Student: What is the starting design, and how does it sit on its target?

The target is D-xylose 1-dehydrogenase (NADP(+), D-xylono-1,5-lactone-forming) from Aspergillus: MSKMVNWGILSTGDNATKFAKDLLIDPSTRGAHDVTHNLVAVASSTSLQKAQDFLSAVNAPPSTAAYGSYESLLADPTVEIVYISTPHSHHYQNARAALLTGKHVLLEKVFTINAAQARILVQLAREKKLFLMEAMWTRFFPLTLYVRQLIKDGAIGTVQRVVSDRNLGRDIETLYGTEHRLVNPALAGGALLDLAIYPLTWIFQILHHDSPPASGTSKSAPHVSGSLVKYAPTGVDETATVIVTFPESKTQGVATASLRVASDPTDPGVRIFGDKGQIQIFGPAARPLSIAVVTYGEGGPEVVERKDFEIPVGHGLFWEADACARYLAKGETESDVMPLDETLLIMDVMDRVREENSLRYPAEVEGH

The binder is a 77-residue minibinder: RRRLSRDEVANLTEDELIEAALQVLDEYFGEDFSYRWFARRSPEELYRHPVFRRLLRNAVRNNPDDDELQAVLRRMR

Computed backbone of the complex, before any changes:
């Protein structure tokens, strides 16, 4: 019997639209026969009309409720889990409110603004025995799972390094006014939080998650160093470079992200280096599309596999939604694919980089 | 931007076809699309560009009721 999950959505923005459309796609079109998603409610923070317009735009079932406030959606007893894609600056407050009303939460990246906020959410979810997961959809892609299995099978030997790059390549001054979420400090803008989270998730899932602890103890925290280039008009970072060193495995990850730097899309957005080869991942680091597997032979590096991973009808957000349904069906409160402890570790990385580079958002954004 | 009908796409020049493709990919992929990098390339280069074509195929797959996207992909096959 398939697990039916009743979703509420907080926000009517672009990510909410993509998520809602993916929820409404029949799971059997992607081979998922064990889950069913119901979109039962959507809320705008201030406008019932915006929520109604959203439902029309995504062709939601007539039974889906529209709310002009988040509080009204959270009071709706038919809502089991809430997808939250409000601006970064409001993630903590909205997720906290949802957990306090007894709702399970799927919270968009970057989860919160700082680790202190994230720890409060994690503690609250654990105390109330509610499901909480960061919506790092990339971890749930078949491509990602395939890559992790290749590494587990020894395709490139022992992993030594992960390098990942996530850039927008935009003319910031022309395309964004200083109020735009990507550059506005009141909305927690900047390349580190908005973009580097994707390279960091690749680094952590390969070098931390899949690496067993030495001698059966807890894994040591990585060493972190980072450098930011500030966007002078607003003071947020337009470019971020982060180095993460895992001392027990003697491995290192390098994450680069920029609003300004333009990637060559023919270059891999993720490279995973082992002592016997490498895996190259093409397409955006957030939404990868293909891989190449390279092995080191007598004549030098040789590509031994190329594989395309076509995304089924939809955007691909349905894979993390399916995972949520499966976790709820098992009574799980955390994901083994995107564990809350790794969310906290990555938030600590970003806190450290911001501290080292004197990047502080307004007190009301940072507060808890 | 007003979406083009199947007939309107059929009548585009190759340069206009590539411009339509750039616009719909930018609308669909947003932050995941390297608009400026692709826009610097000639229409002839983009018409055959394997990454550009892969993105277009993915956009069509994700948006099966978009007549413009389907018509653009069909002309580029």
């Amino acid at each position: 019997m398939s697990k039916m999950v009743n979703w509420g959505i907080l926000s009517t923005g672009d990510n909410a639209t993509k998520f809602a459309k993916d929820l409404l796609i029949d799971p059997s079109t992607r081979g998922a026969h064990d889950v069913t998603h119901n979109l039962v409610a959507v809320a705008s923070s201030t406008s019932l009309q915006k929520a109604q317009d959203f439902l029309s735009a995504v062709n939601a079932p007539p039974s889906t409720a529209a709310y002009g406030s988040y509080e009204s959606l959270l009071a709706d007893p038919t809502v089991e889990i809430v997808y939250i894609s409000t601006p970064h600056s409001h993630h903590y407050q909205n997720a906290r409110a949802a957990l306090l009303t007894g709702k399970h939460v799927l919270l968009e990246k970057v989860f919160t603004i700082n680790a202190a906020q994230a720890r409060i959410l994690v503690q609250l979810a654990r105390e109330k025995k509610l499901f909480l997961m960061e919506a790092m959809w990339t971890r749930f892609f078949p491509l990602t799972l395939y890559v992790r299995q290749l590494i587990k099978d020894g395709a490139i030997g022992t992993v030594q390094r992960v390098v990942s790059d996530r850039n927008l390549g935009r003319d910031i001054e022309t395309l964004y006014g200083t109020e735009h979420r990507l550059v506005n400090p009141a909305l927690a803008g900047g390349a580190l939080l908005d973009l580097a989270i994707y390279p960091l998730t690749w680094i952590f899932q390969i070098l931390h998650h899949d690496s067993p602890p030495a001698s059966g103890t807890s894994k040591s925290a990585p060493h972190v160093s980072g450098s930011l280039v500030k966007y002078a008009p607003t003071g947020v970072d337009e470019t971020a470079t982060v180095i993460v060193t895992f001392p027990e495995s003697k491995t290192q990850g390098v994450a680069t992200a920029s609003l300004r730097v333009a990637s060559d899309p023919t270059d891999p957005g993720v490279r995973i280096f082992g002592d016997k080869g490498q895996i190259q991942i093409f397409g955006p680091a957030a939404r990868p599309l293909s891989i190449a597997v390279v092995t080191y032979g007598e004549g030098g590096p040789e590509v031994v596999e190329r594989k395309d991973f076509e995304i089924p009808v939809g955007h691909g957000l349905f894979w993390e939604a399916d995972a949520c349904a499966r976790y709820l069906a098992k009574g799980e409160t955390e994901s083994d694919v995107m564990p809350l402890d790794e969310t906290l570790l990555i938030m600590d990385v970003m806190d450290r980089v911001r501290e080292e580079n004197s990047l502080r958002y307004p007190a009301e954004v940072e507060g808890h | 931007r007003r979406r083009l009908s199947r007939d309107e796409v059929a009548n585009l020049t190759e340069d206009e076809l590539i411009e339509a493709a750039l616009q719909v990919l930018d609308e669909y992929f947003g932050e995941d699309f390297s608009y400026r990098w692709f826009a610097r390339r000639s229409p002839e280069e983009l018409y055959r560009h394997p990454v550009f074509r892969r993105l277009l195929r993915n956009a069509v797959r994700n948006n099966p009721d978009d007549d413009e996207l389907q018509a653009v992909l069909r002309r580029m096959r």

Tutor: Every structure and outcome here is computed, and none is measured. The binder lies mostly against target loops. Its D26, E31 and D32 form salt bridges with the target's R170, R181 and R166, respectively. Binder W37 and F38 in helix 3, with V51 in helix 5, gather around target P265. Further along helix 5, R54 rests on target L289 and R61 pairs with target E310.

Student: What does the binder replacement E31->I do?

Tutor: It is predicted to be harmful. In a binder loop, E31 pairs with target R181, touches L168 and makes a backbone hydrogen bond to R166, though it lies near the like-charged D194. With isoleucine, the binder cannot be placed reliably, so its new contacts are unknown. A branched, greasy side chain may suit this charged patch poorly. The starting design remains the parent sequence.

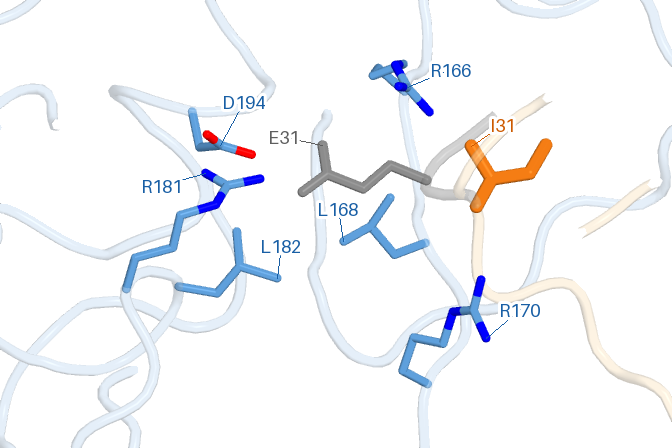
E31->I overlaid on the parent's pose, with the old side chain gray, the new one orange, and target residues including R166, R181 and D194 blue. Dashes in these pictures mark polar contacts in a single prediction; a bond that most other predictions lack is treated as absent in the text.

Student: And its neighbour, D32->Y?

Tutor: Computed binding goes up. The aspartate pairs with target R166 and touches P284, whereas tyrosine lies against W137 and A286 and hydrogen-bonds to Y198. Its longer reach may repay the lost salt bridge, though other contacts shift too: binder F29 gains target K18 and R287, while binder Y28 loses its hydrogen bond to H315. This mutant becomes the parent sequence.

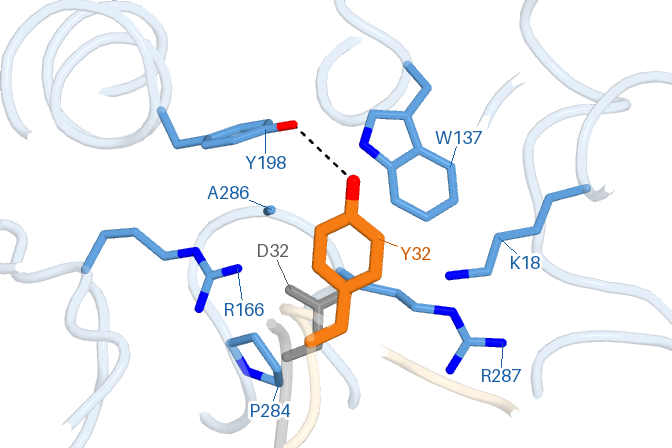
D32->Y with target W137, R166, Y198 and A286.

Student: What about E31->Q?

Tutor: Computed binding goes down sharply, so E31 stays. Glutamine has glutamate's shape but no charge for the salt bridge with target R181. That loss may matter in this parent, but the mutant's placement is too uncertain to tell.

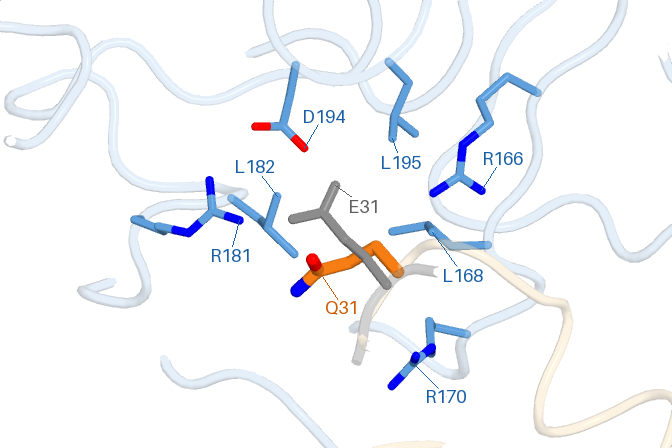
E31->Q with target R166, R181 and D194.

Student: How does N58->E fare?

Tutor: It is predicted to be very helpful, and joins the parent sequence. In helix 5, the asparagine hydrogen-bonds to target R287 and the backbone of I311. Glutamate instead forms a salt bridge with R287, and that charge pairing probably drives the gain. Nearby, binder R61 adds contacts with target P312 and V313, although binder F29 loses those with K18 and R287.

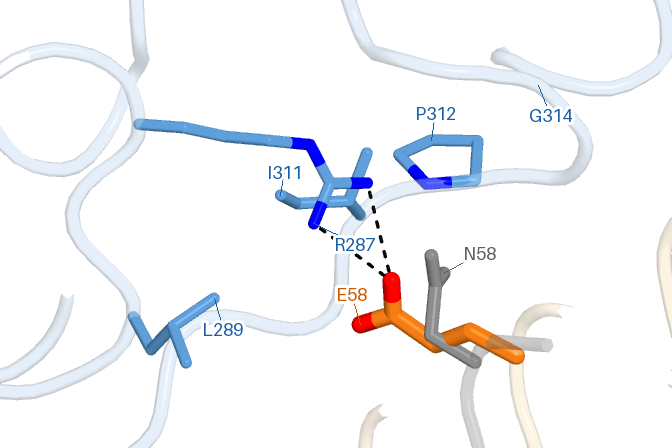
N58->E with target R287 and I311.

Student: What happens with E31->N?

Tutor: It is predicted to be harmless, with no real gain, so it is not carried forward. Asparagine keeps the backbone hydrogen bond to target R166, touches L168 and hydrogen-bonds to R170, while removing the negative charge near D194. In this parent E31 shows no salt bridge to target R181, so there may be less to lose than with the glutamine mutant.

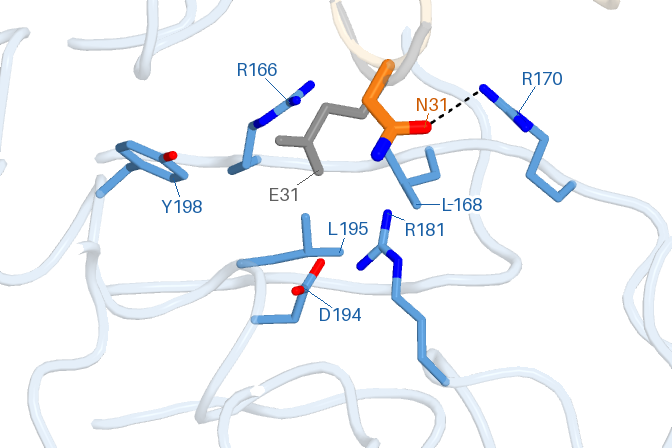
E31->N with target R166, L168, R170 and D194.

Student: And W37->R, in helix 3?

Tutor: Computed binding goes down, and W37 is retained. Tryptophan covers target S263, D264 and P265. Arginine still reaches S263 and P265, adding A262 and a hydrogen bond to the S263 backbone, but it leaves D264. A broad, rigid ring seems to suit this loop better than a flexible, charged chain.

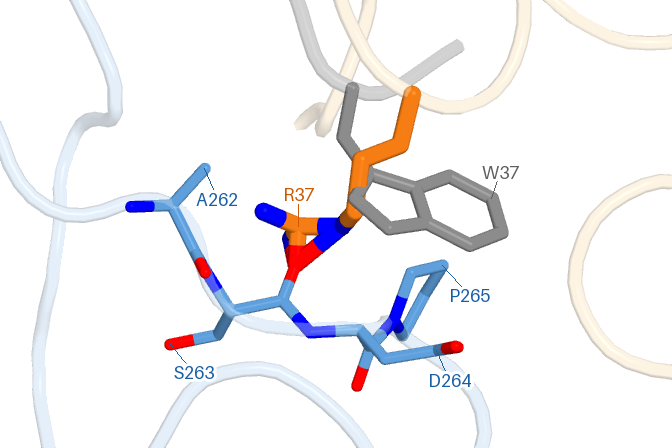
W37->R with target A262, S263, D264 and P265.

Student: What does E31->H give?

Tutor: Computed binding is essentially unchanged, and the parent sequence stands. Histidine preserves the backbone hydrogen bond to target R166 and nestles against L168 and L182. As with asparagine, this parent appears to tolerate another polar residue here when the backbone contact survives.

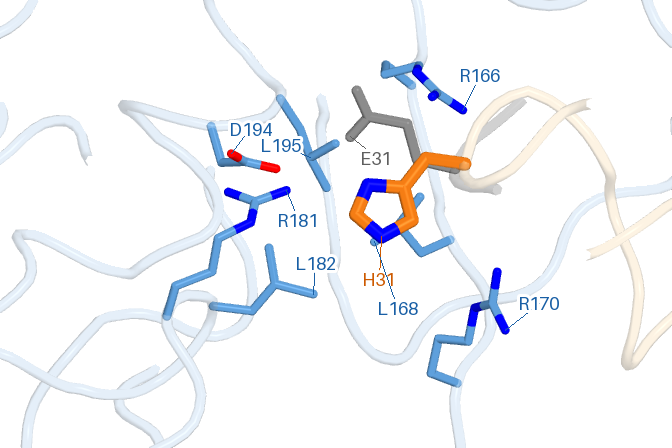
E31->H with target R166, L168 and L182.

Student: What about Y32->N?

Tutor: This replacement is predicted to be helpful and is kept. In the parent, tyrosine leans on target W137, R166 and A286. Asparagine hydrogen-bonds to R166 and fits against P284 and R287. A compact, neutral polar group may sit well between these arginines. The contacts do not explain why the original aspartate trails tyrosine, however, and the parent has since gained E58.

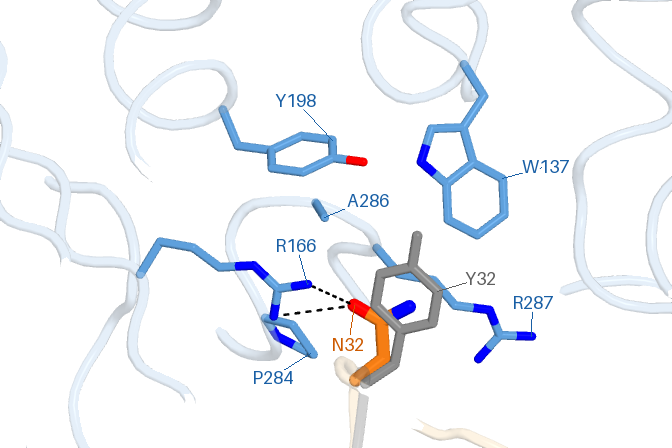
Y32->N with target W137, R166, P284 and R287.

Student: And S34->N, in the same loop?

Tutor: It is predicted to be harmless but no better, so the parent keeps serine. Both residues touch target P265, and asparagine adds a hydrogen bond to the S263 backbone. Such a bond may merely replace one that the group would make with water.

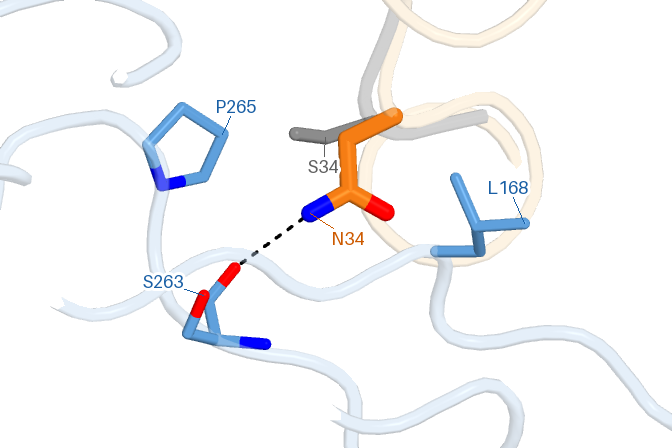
S34->N with target L168, S263 and P265.

Student: How does R54->E turn out?

Tutor: Computed binding goes down, and the mutant is set aside. From helix 5, arginine lies along target L289 and hydrogen-bonds to the backbones of L289 and F309. Glutamate still touches L289 but loses both bonds, probably because it cannot donate hydrogen bonds to carbonyl oxygens.

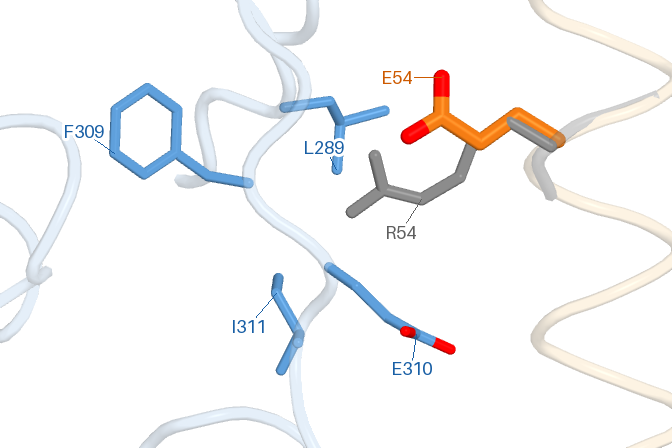
R54->E with target L289 and F309.

Student: What about N32->G + F38->I together?

Tutor: The pair is predicted to be very harmful, and neither is kept. Glycine makes no lasting contact, giving up asparagine's hold on target R166, P284 and R287. Isoleucine still meets target P265, as phenylalanine does. Meanwhile, binder E31 switches its salt bridge from target R181 to R166. The missing side chain and a looser loop are plausible causes, but the loss of the aromatic ring could contribute, and neither replacement appears alone.

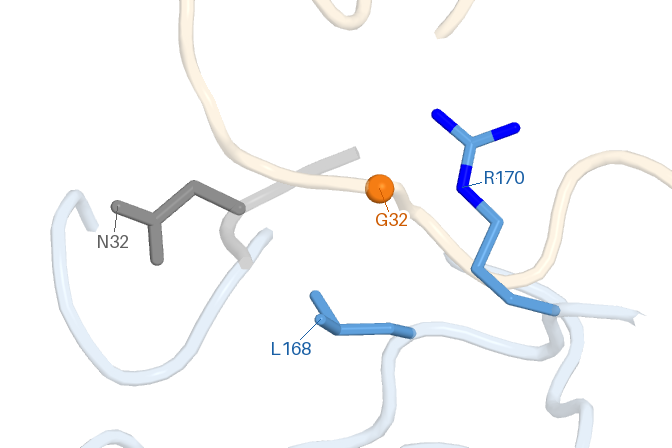
N32->G, with the parent binder overlaid on the mutant's pose, beside target L168 and R170.

Student: And F29->E, in helix 2?

Tutor: Computed binding goes down a long way, so F29 stays. Phenylalanine only grazes target K18 and R287, while glutamate forms a salt bridge with R287. Those contacts do not explain the drop. Perhaps the ring supports the binder's own fold, or a second acid competes with binder E58 for R287.

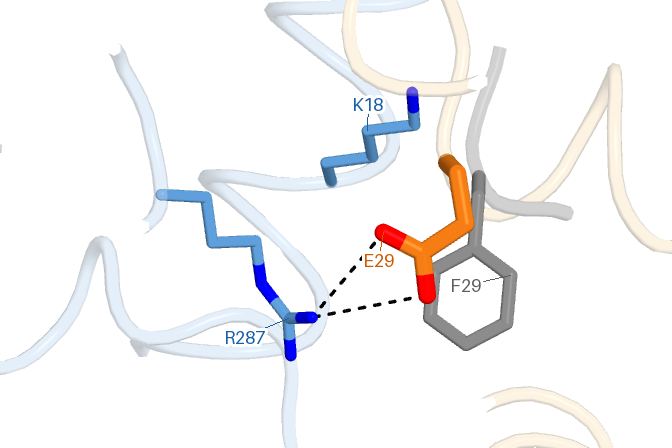
F29->E with target K18 and R287.

Student: What comes of S34->Y + R36->G?

Tutor: Together they are predicted to be helpful, and both enter the parent sequence. Serine touches only target P265, whereas tyrosine also spans G283 and P284 and hydrogen-bonds to the G283 backbone. In helix 3, R36 rests against target G169, while glycine just brushes L168 and G169. Elsewhere, binder R40 gains a hydrogen bond to the G169 backbone, E31 a salt bridge with target R166, and W37 a contact with target A262. The ring may fill spare space while glycine lets the helix settle, but their contributions cannot be separated.

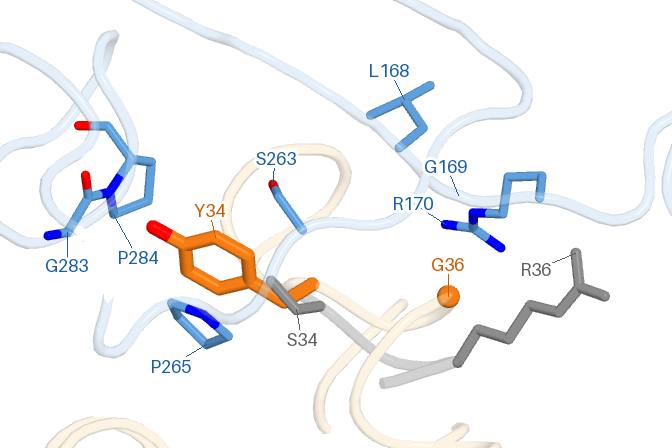
S34->Y + R36->G with target G169, P265, G283 and P284.

Student: Which design is best overall?

Tutor: That last mutant, which differs from the start by D32->N + S34->Y + R36->G + N58->E. Its computed binding is far above the starting design's, and its interface is predicted with confidence.

Its sequence is: RRRLSRDEVANLTEDELIEAALQVLDEYFGENFYYGWFARRSPEELYRHPVFRRLLREAVRNNPDDDELQAVLRRMR

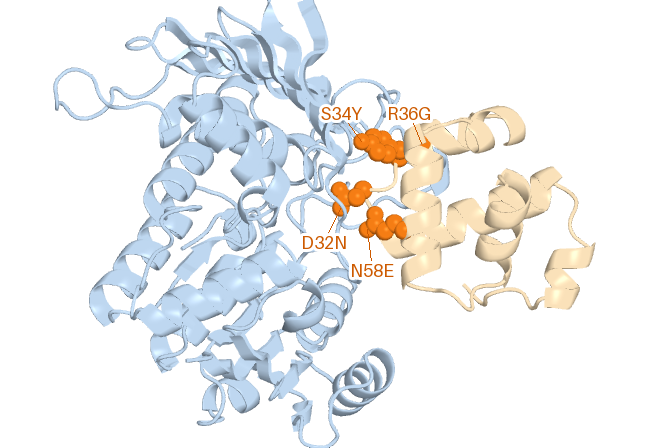
The whole final complex, with the target pale blue, the binder pale orange, and side chains that differ from the start as orange spheres.

Student: So what does this target want from a binder?

Tutor: The predictions favor well-placed acids facing the target's arginines. The clearest case is binder E58 against R287, while D26 pairs with R170 and E31 with R166 and R181. Binder position 31 tolerates asparagine or histidine in a parent carrying E58, but isoleucine and glutamine fare badly in earlier parents. At binder position 32, the preference is for a compact asparagine that hydrogen-bonds to target R166.

Around target P265, the predictions favor aromatic rings: binder W37, and Y34 in company with G36, with F38 alongside. Binder position 54 is better served by arginine, which can donate hydrogen bonds to the target backbone at L289 and F309.

They disfavor glutamate at binder positions 29 and 54, arginine at 37, and glycine at 32 combined with isoleucine at 38. An added salt bridge or hydrogen bond does not by itself raise computed binding, so weigh each against what the old side chain provides.